# Fitting a nanobody to a helical face of a LysR family regulator

A helix that mixes acidic, basic and nonpolar side chains poses an awkward chemical problem: a binder must cover the greasy patches without stranding the charges between them. Here the target is a LysR family transcriptional regulator from Marinilabiliales, possibly a single domain of it, and the binder is a nanobody. All structures and binding effects below are computed estimates, untested by experiment.

Target: MTEVELHIHVNKDGKLLVTPERIHLLRLIEETGSLLTASKQVGVSYNKAWKMIDAMNSISSSPVVSKQRGGSGGGGAVVTDFGRLILDEYAVMEKVVSQFTQKFNAEINM

Starting nanobody: QVQLQESGGGLVQAGGSLRLSCAASGNTFRINVMGWYRQAPGKEREFVAAISIRGLTAYADSVKGRFTISRDNAKNTVYLQMNSLKPEDTAVYYCASDDDKYWGQGTQVTVSS

Predicted structure:
Amino acid sequence: MTEVELHIHVNKDGKLLVTPERIHLLRLIEETGSLLTASKQVGVSYNKAWKMIDAMNSISSSPVVSKQRGGSGGGGAVVTDFGRLILDEYAVMEKVVSQFTQKFNAEINM
Amino acid sequence: QVQLQESGGGLVQAGGSLRLSCAASGNTFRINVMGWYRQAPGKEREFVAAISIRGLTAYADSVKGRFTISRDNAKNTVYLQMNSLKPEDTAVYYCASDDDKYWGQGTQVTVSS
């Protein structure tokens, strides 16, 4: 079966703030409570996961992830209230995208 | 840990209006999207409308312009104002929250011709 897949990217001030991979990382941090576990499930190194967080925090108007002091490498990140707002609004946008791709799936035969 | 309870369903004539409510209770510590889905007999459940905590909305094309979703965050309640109802709107309407993780039991809406 041929299915169309669309991906939402959100820019702020000309810089890439939100991607599907970054959203996936944030959701997993929230679900697992562990950046290390989240990075493994996304399929990126722990260091790359931190760089993704730093990029989001530098572009966003408020921190998306808060770094914990004194923690081990496995539990040092928490999604902020602002990060949860980003996740919430991205989820609404995903519903619009999903409805739109269903129209293409009905008409595309590749 | 979240319970959803729909209300406001019933029987209405075509062209009429109904307002559905969905109250969320339990341990809601996460900011989440709330929404409405519907399922007619013998059909798959379909998306109707969604609203974010800050009021960003989305609607299925079939209800756009006739239905309005809103929420009262202080009451953890979402509403669906349904105007200009048609027989094809007949379905069980389900409330959902937390990106469709939690679901209510549903409320029947029947639109007679």

Numbering runs sequentially along each chain, without an antibody scheme. Swaps are always in the binder. Each design is made from, and compared with, the best so far, called the reference.

## The CDR2 face and the CDR3 charges

Design 1 is A50W+L56F. In CDR2, A50 rests against target K95, and L56 against target E89 and V92. The pair is predicted to destabilize the complex greatly, and no reliable binding mode emerges. The aromatic rings may be too bulky here.

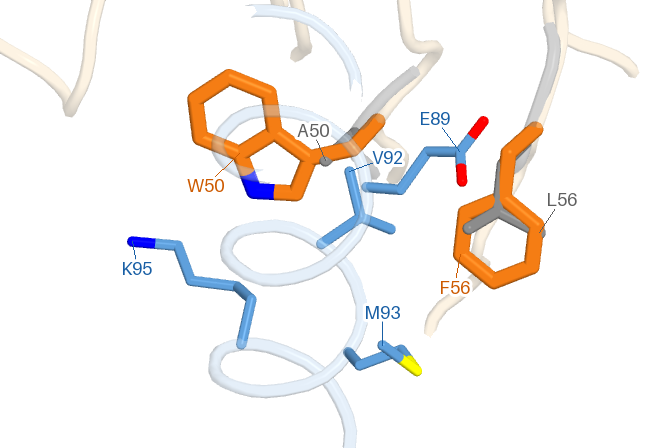
A50W+L56F near target E89, V92 and K95, with old side chains gray, new ones orange and target residues blue. Here and below, any dashes link polar atoms that lie close in one sampled model; the text goes by what most predictions agree on, which may be fewer bonds.

Design 2, N32L+S52K+L56I, again changes the leucine over target V92. N32 in CDR1 grazes target D88, while S52 in CDR2 grazes target D88, E89 and V92. It ranks far lower, with an uncertain placement. Lysine could complement the nearby acids, but may lack room.

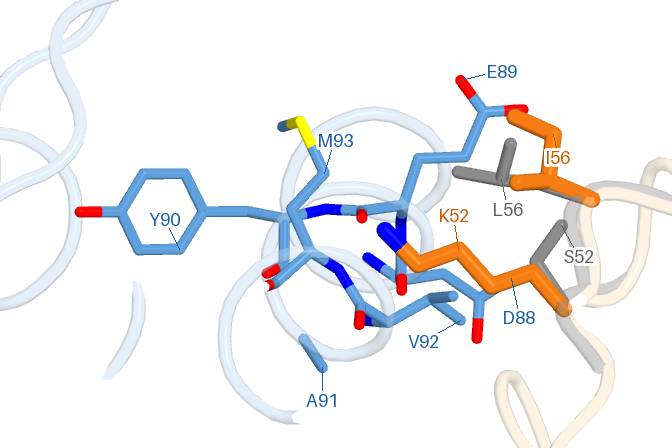
S52K+L56I, overlaid on the reference pose, near target D88, E89 and V92.

Design 3 makes D99Y+D100S in CDR3. Both aspartates form salt bridges with target K95; D99 also pairs with target R27 but lies near the like-charged target E94. The predicted destabilization is large, and docking becomes unreliable. Removing both charges plausibly leaves the lysine poorly compensated.

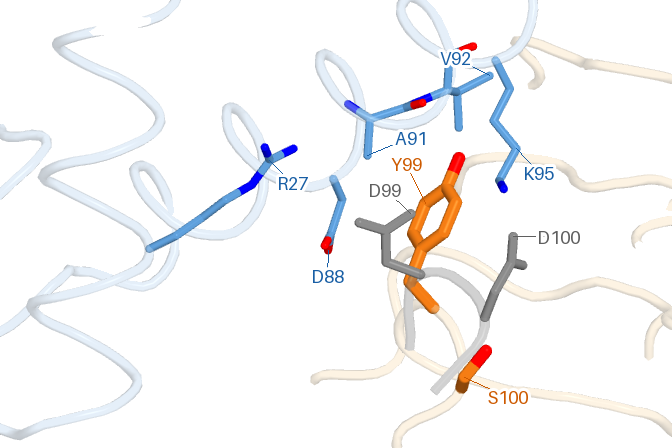
D99Y+D100S near target R27 and K95.

In design 4, I31L+S52D, the CDR1 isoleucine starts against target L85 and the serine beside target D88 and E89. This ranks much lower and has no trustworthy pose. An aspartate beside those acids would probably be repelled.

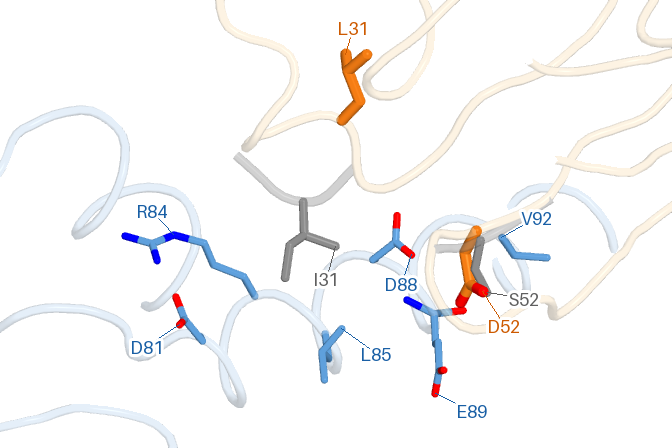
I31L+S52D, overlaid on the reference pose, near target L85, D88 and E89.

Design 5, N32V+A50G, alters a light touch on target D88 and a contact with target K95. It is predicted to destabilize the complex severely. With no dependable geometry, the cause remains unclear.

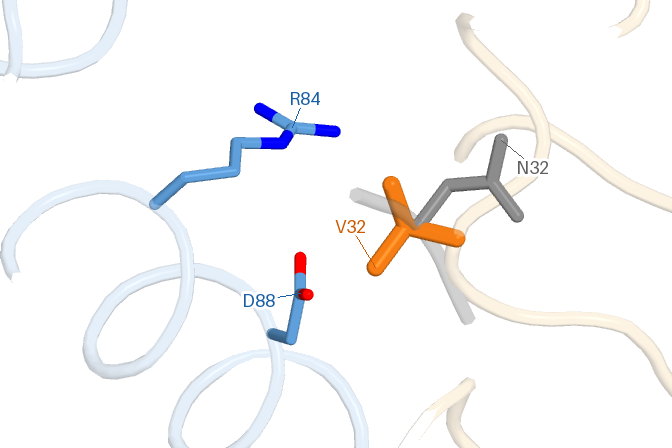
N32V near target R84 and D88.

## CDR1 and CDR2 around target D88

Design 6 is F29S+V33E+D99N. F29 has no steady partner, V33 lies against target V92 with a backbone hydrogen bond to target D88, and D99 bridges target R27 and K95. The set is predicted to stabilize the complex, and all three swaps enter the reference.

E33 keeps valine's contacts and adds a salt bridge to target K95. N99 only brushes the target, and S29 still has no partner. Moving a negative charge away from target E94 while keeping it near the lysine may help, though no swap is tested alone.

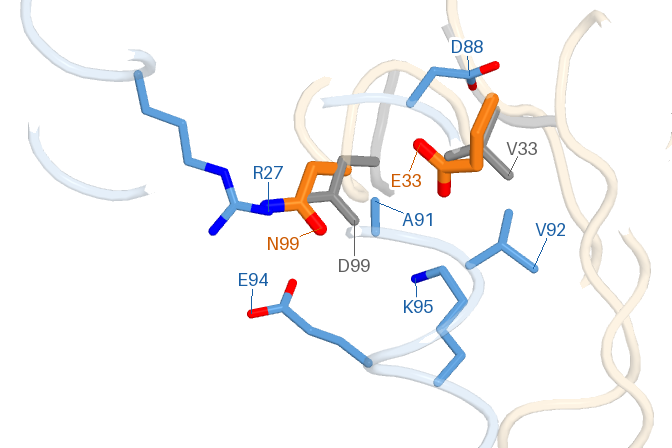
V33E+D99N near target R27, D88, V92, E94 and K95.

Design 7 makes R30K+S52V. In this reference, binder R30 skims target E30, and S52 sits against target D88 and E89. It ranks far lower. K30 meets target R84 and V52 reaches target V92, but binder E33 loses its hold on target D88 and V92, and A50 leaves target K95. Despite new polar contacts from binder N32 and D98, the branched valine may displace the central residues.

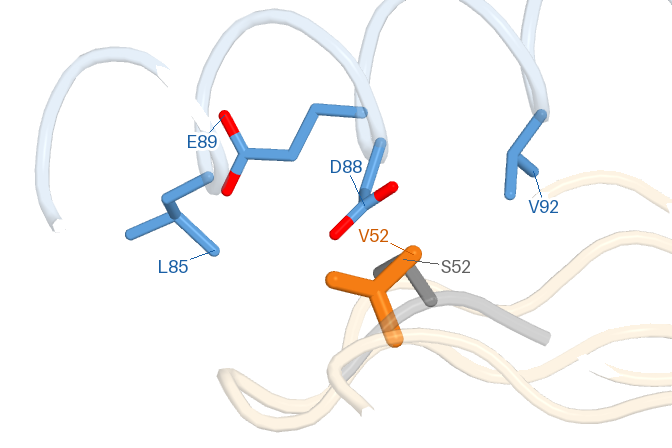
S52V near target D88, E89 and V92.

Design 8, E33R+S52T, changes the glutamate paired with target K95 and the serine against the target's acids. Strong destabilization is predicted, without a credible pose. Arginine would face a like charge, and threonine may crowd position 52.

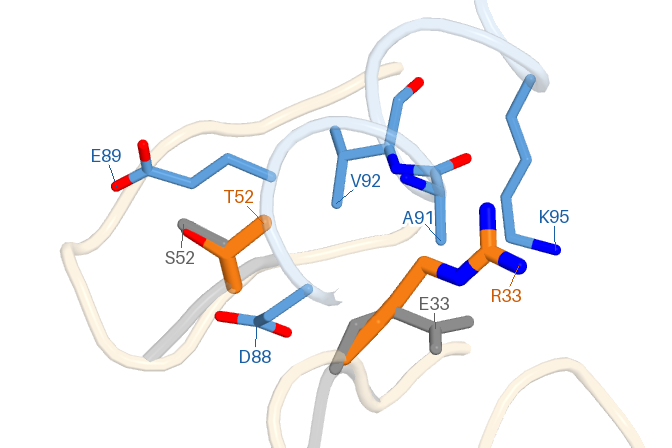
E33R+S52T, overlaid on the reference pose, near target D88, E89 and K95.

Design 9 is N32G+I53R. N32 grazes target D88, which I53 contacts directly and through a backbone hydrogen bond. The design ranks higher and becomes the reference. R53 forms a salt bridge with target D81 and lies along target L85 and D88, while G32 stays peripheral. Arginine's long stem and charged tip seem to suit this patch despite nearby target R84, although glycine may contribute too.

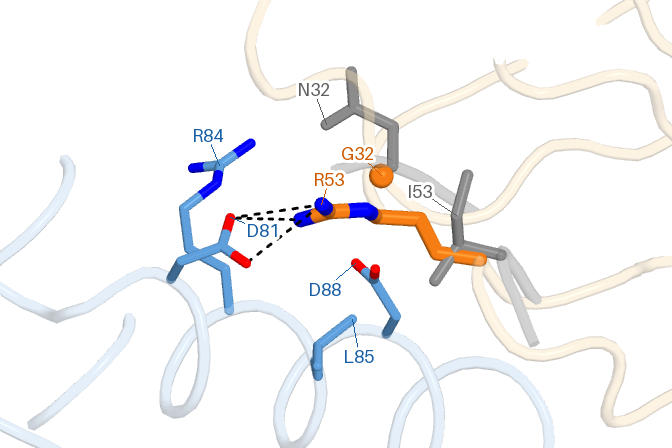
N32G+I53R near target D81, R84, L85 and D88.

Design 10, S52R+L56F+D100N, changes the contacts with target D88, E89 and V92 and the salt bridge to target K95. It ranks much lower and cannot be placed reliably. Crowding in CDR2 or the lost charge could each be responsible.

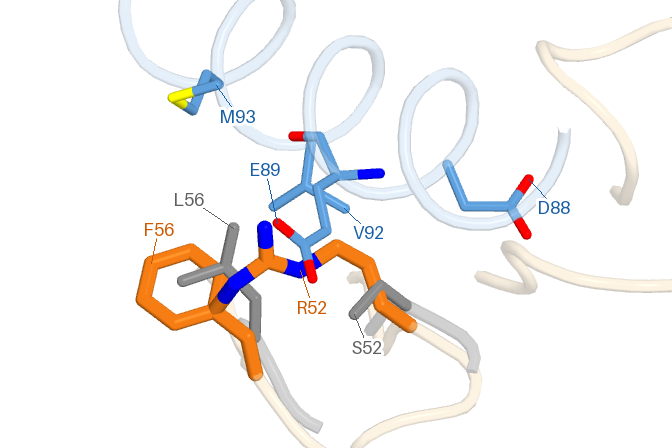
S52R+L56F near target D88, E89 and V92.

## The edge near target D81 and R84

Design 11 is R30N+R54A. R30 now lies against target R84 and hydrogen-bonds to it through the backbone, despite their like charges. R54 covers target L85 and pairs with target E89. The swaps are predicted to destabilize the complex. N30 still meets target R84, but A54 hardly reaches either former partner, and binder R53 loses target D81 and L85. Shortening R54 is a likely cost.

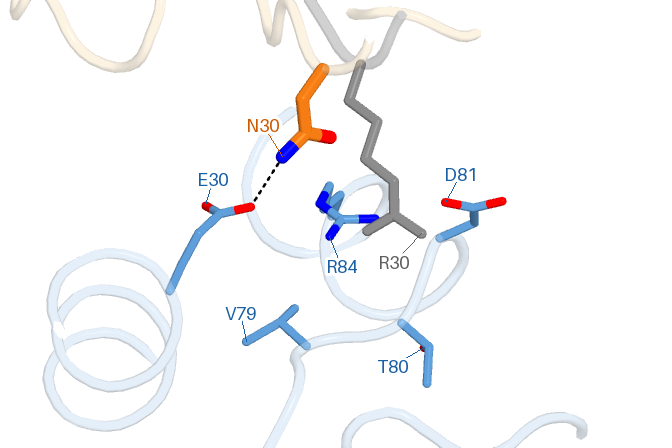
R30N near target D81 and R84.

Design 12, G32Q+I51Q+D98Q, changes residues that only brush the target: G32 at target R84 and D88, I51 at target V92, and D98 at target R84. It ranks lower. Q32 settles against target D88, Q51 remains marginal and Q98 has no steady partner. These small changes do not explain the result.

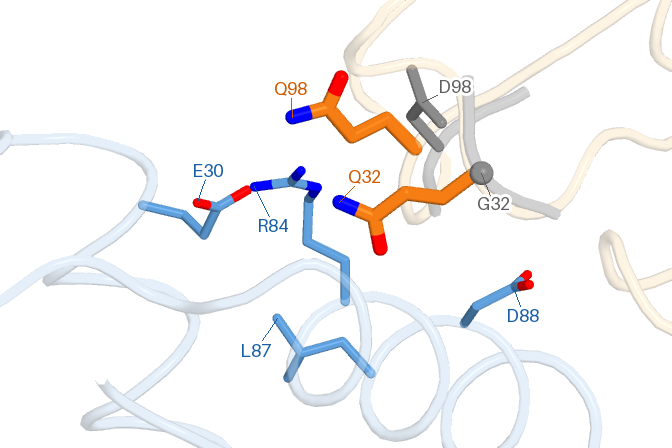
G32Q+D98Q near target R84 and D88.

Design 13 makes R30S+G32D+Y59W. The first two residues adjoin target R84, while Y59 has no lasting contact. Destabilization is predicted. S30 hydrogen-bonds to target R84, D32 forms a salt bridge with it, and W59 skims target Q99. However, D32 also approaches the acidic target E30, and framework F47 loses target Q99, which may outweigh the gains.

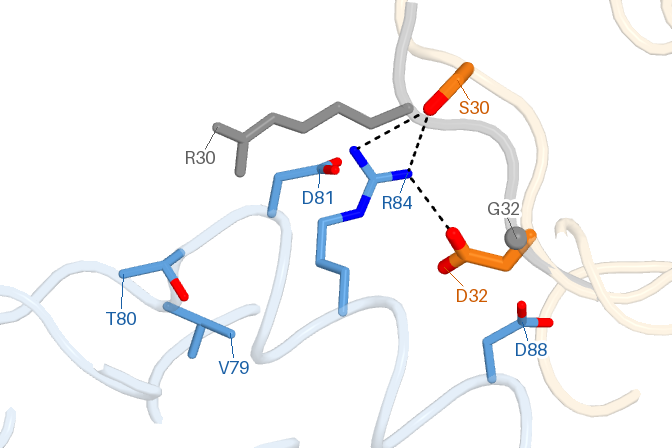
R30S+G32D near target R84 and D88.

In design 14, R30E+L56M+Y59L, the old arginine touches target R84, the leucine touches target E89 and V92, and the tyrosine is free. This ranks lower. M56 preserves leucine's contacts and L59 remains free, but binder E30 disengages instead of pairing with target R84. The accompanying loss of binder R53's bridge to target D81 and F47's contact with target Q99 may matter.

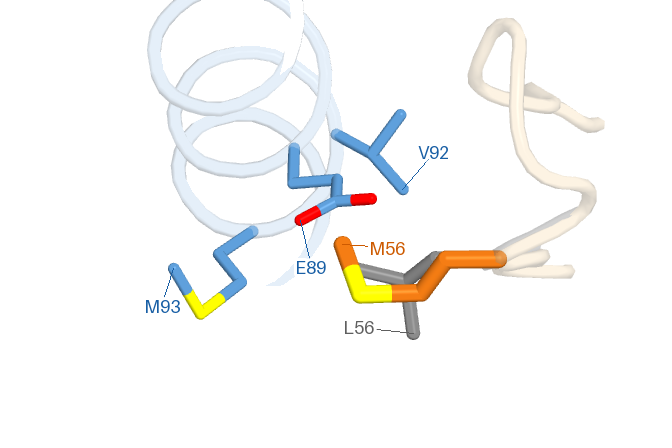
L56M near target E89 and V92.

Design 15 is R53D+N99T. R53 pairs with target D81 and covers target L85 and D88, whereas N99 brushes the region around target A91. The pair is predicted to destabilize the complex. D53 retains only target L85, and T99 stays marginal. Reversing the charge between target D81 and D88 is the likelier cause.

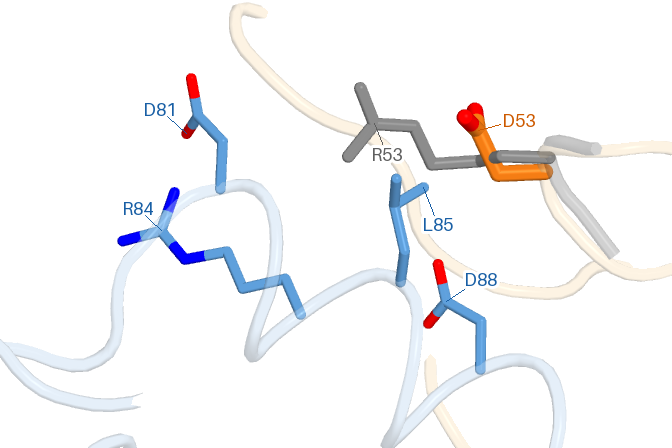
R53D near target D81, L85 and D88.

## The middle of the helix

Design 16 makes E33D+T57I. By now E33 contacts target D88, A91 and V92 without its earlier salt bridge, and T57 grazes target V92. The design ranks higher, so both swaps carry forward. D33 contacts just target D88, and I57 remains marginal. Elsewhere, binder Y59 gains a backbone hydrogen bond to target Q99, and binder N99 settles against target A91. The benefit may come from a subtle reseating of the nanobody.

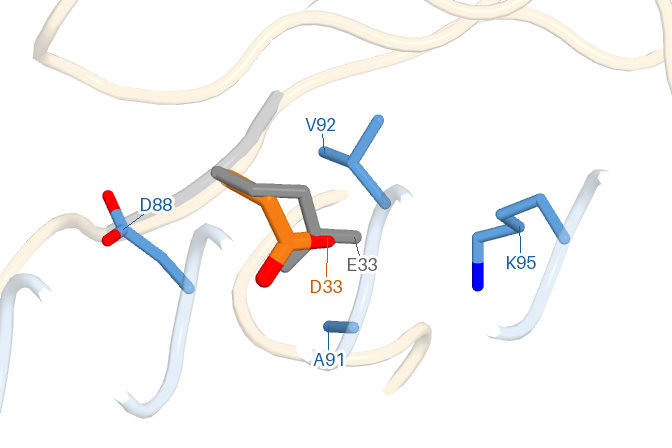
E33D near target D88, A91, V92 and K95.

Design 17, G32D+D33T+S52P, changes three neighbors of target D88; the serine also touches target E89. It is predicted to destabilize the complex greatly, leaving the binding mode unresolved. Proline may distort CDR2, but the CDR1 swaps could also be responsible.

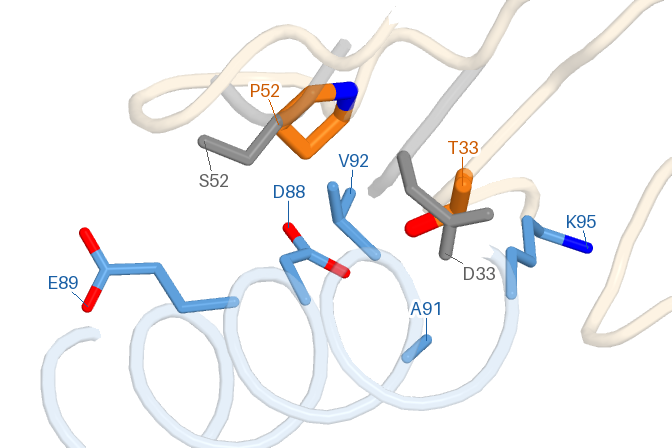
D33T+S52P near target D88, E89 and V92.

Design 18 is R30E+R54W. R30 rests on target R84, and R54 covers target L85 while pairing with target E89. It ranks far lower. W54 spreads across target F82, L85, I86 and E89, but cannot form the salt bridge, and binder E30 merely grazes target L85. Binder D33 gains a bridge to target K95 and S52 a hydrogen bond to target E89, while Y59 loses its bond to target Q99. The added contacts apparently fail to replace what the arginines supply.

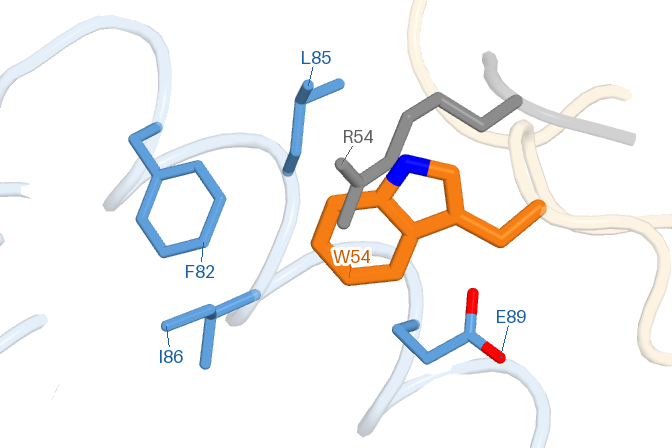
R54W near target F82, L85, I86 and E89.

## What this target wants

Design 16 is the best overall. It carries F29S+N32G+V33D+I53R+T57I+D99N, has a confidently modeled interface and ranks far higher than the start.

Final nanobody: QVQLQESGGGLVQAGGSLRLSCAASGNTSRIGDMGWYRQAPGKEREFVAAISRRGLIAYADSVKGRFTISRDNAKNTVYLQMNSLKPEDTAVYYCASDNDKYWGQGTQVTVSS

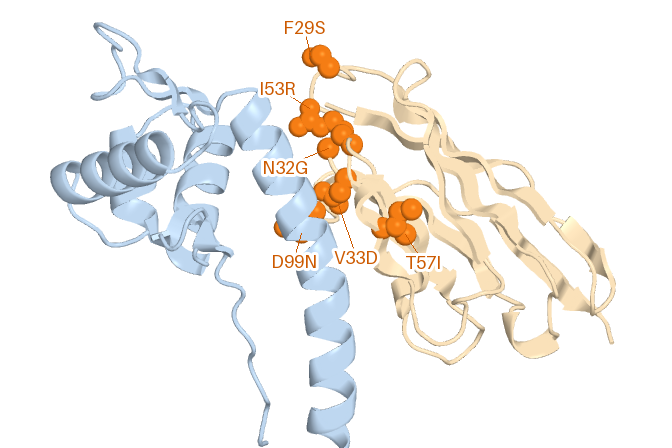
The final complex, with the target pale blue, the binder pale orange and side chains that differ from the start as orange spheres.

The predictions favor a CDR2 that combines nonpolar contact with positive charge: arginines at 53 and 54 over target L85, with R54 paired to target E89, and leucine at 56 against target V92. They favor a small serine at 52, beside target D88 and E89. Every design replacing it ranks far lower, although each includes other swaps.

Toward the basic end of the helix, the favored binder is acidic: D100 pairs with target K95 and D61 with target K103. Framework Y37 and F47 also hold target K95, though these two and D61 are never varied. The best design has glycine at 32, a short acid at 33 and neutral asparagine at 99, and keeps R30 against target R84 despite their like charges.

The predictions argue against added bulk at 50, 52 or 56, an acid at 30 or 53, a base at 33, and giving up the charges of R54 or D100. They also caution against accepting a new salt bridge or a broader hydrophobic contact without checking what is lost elsewhere.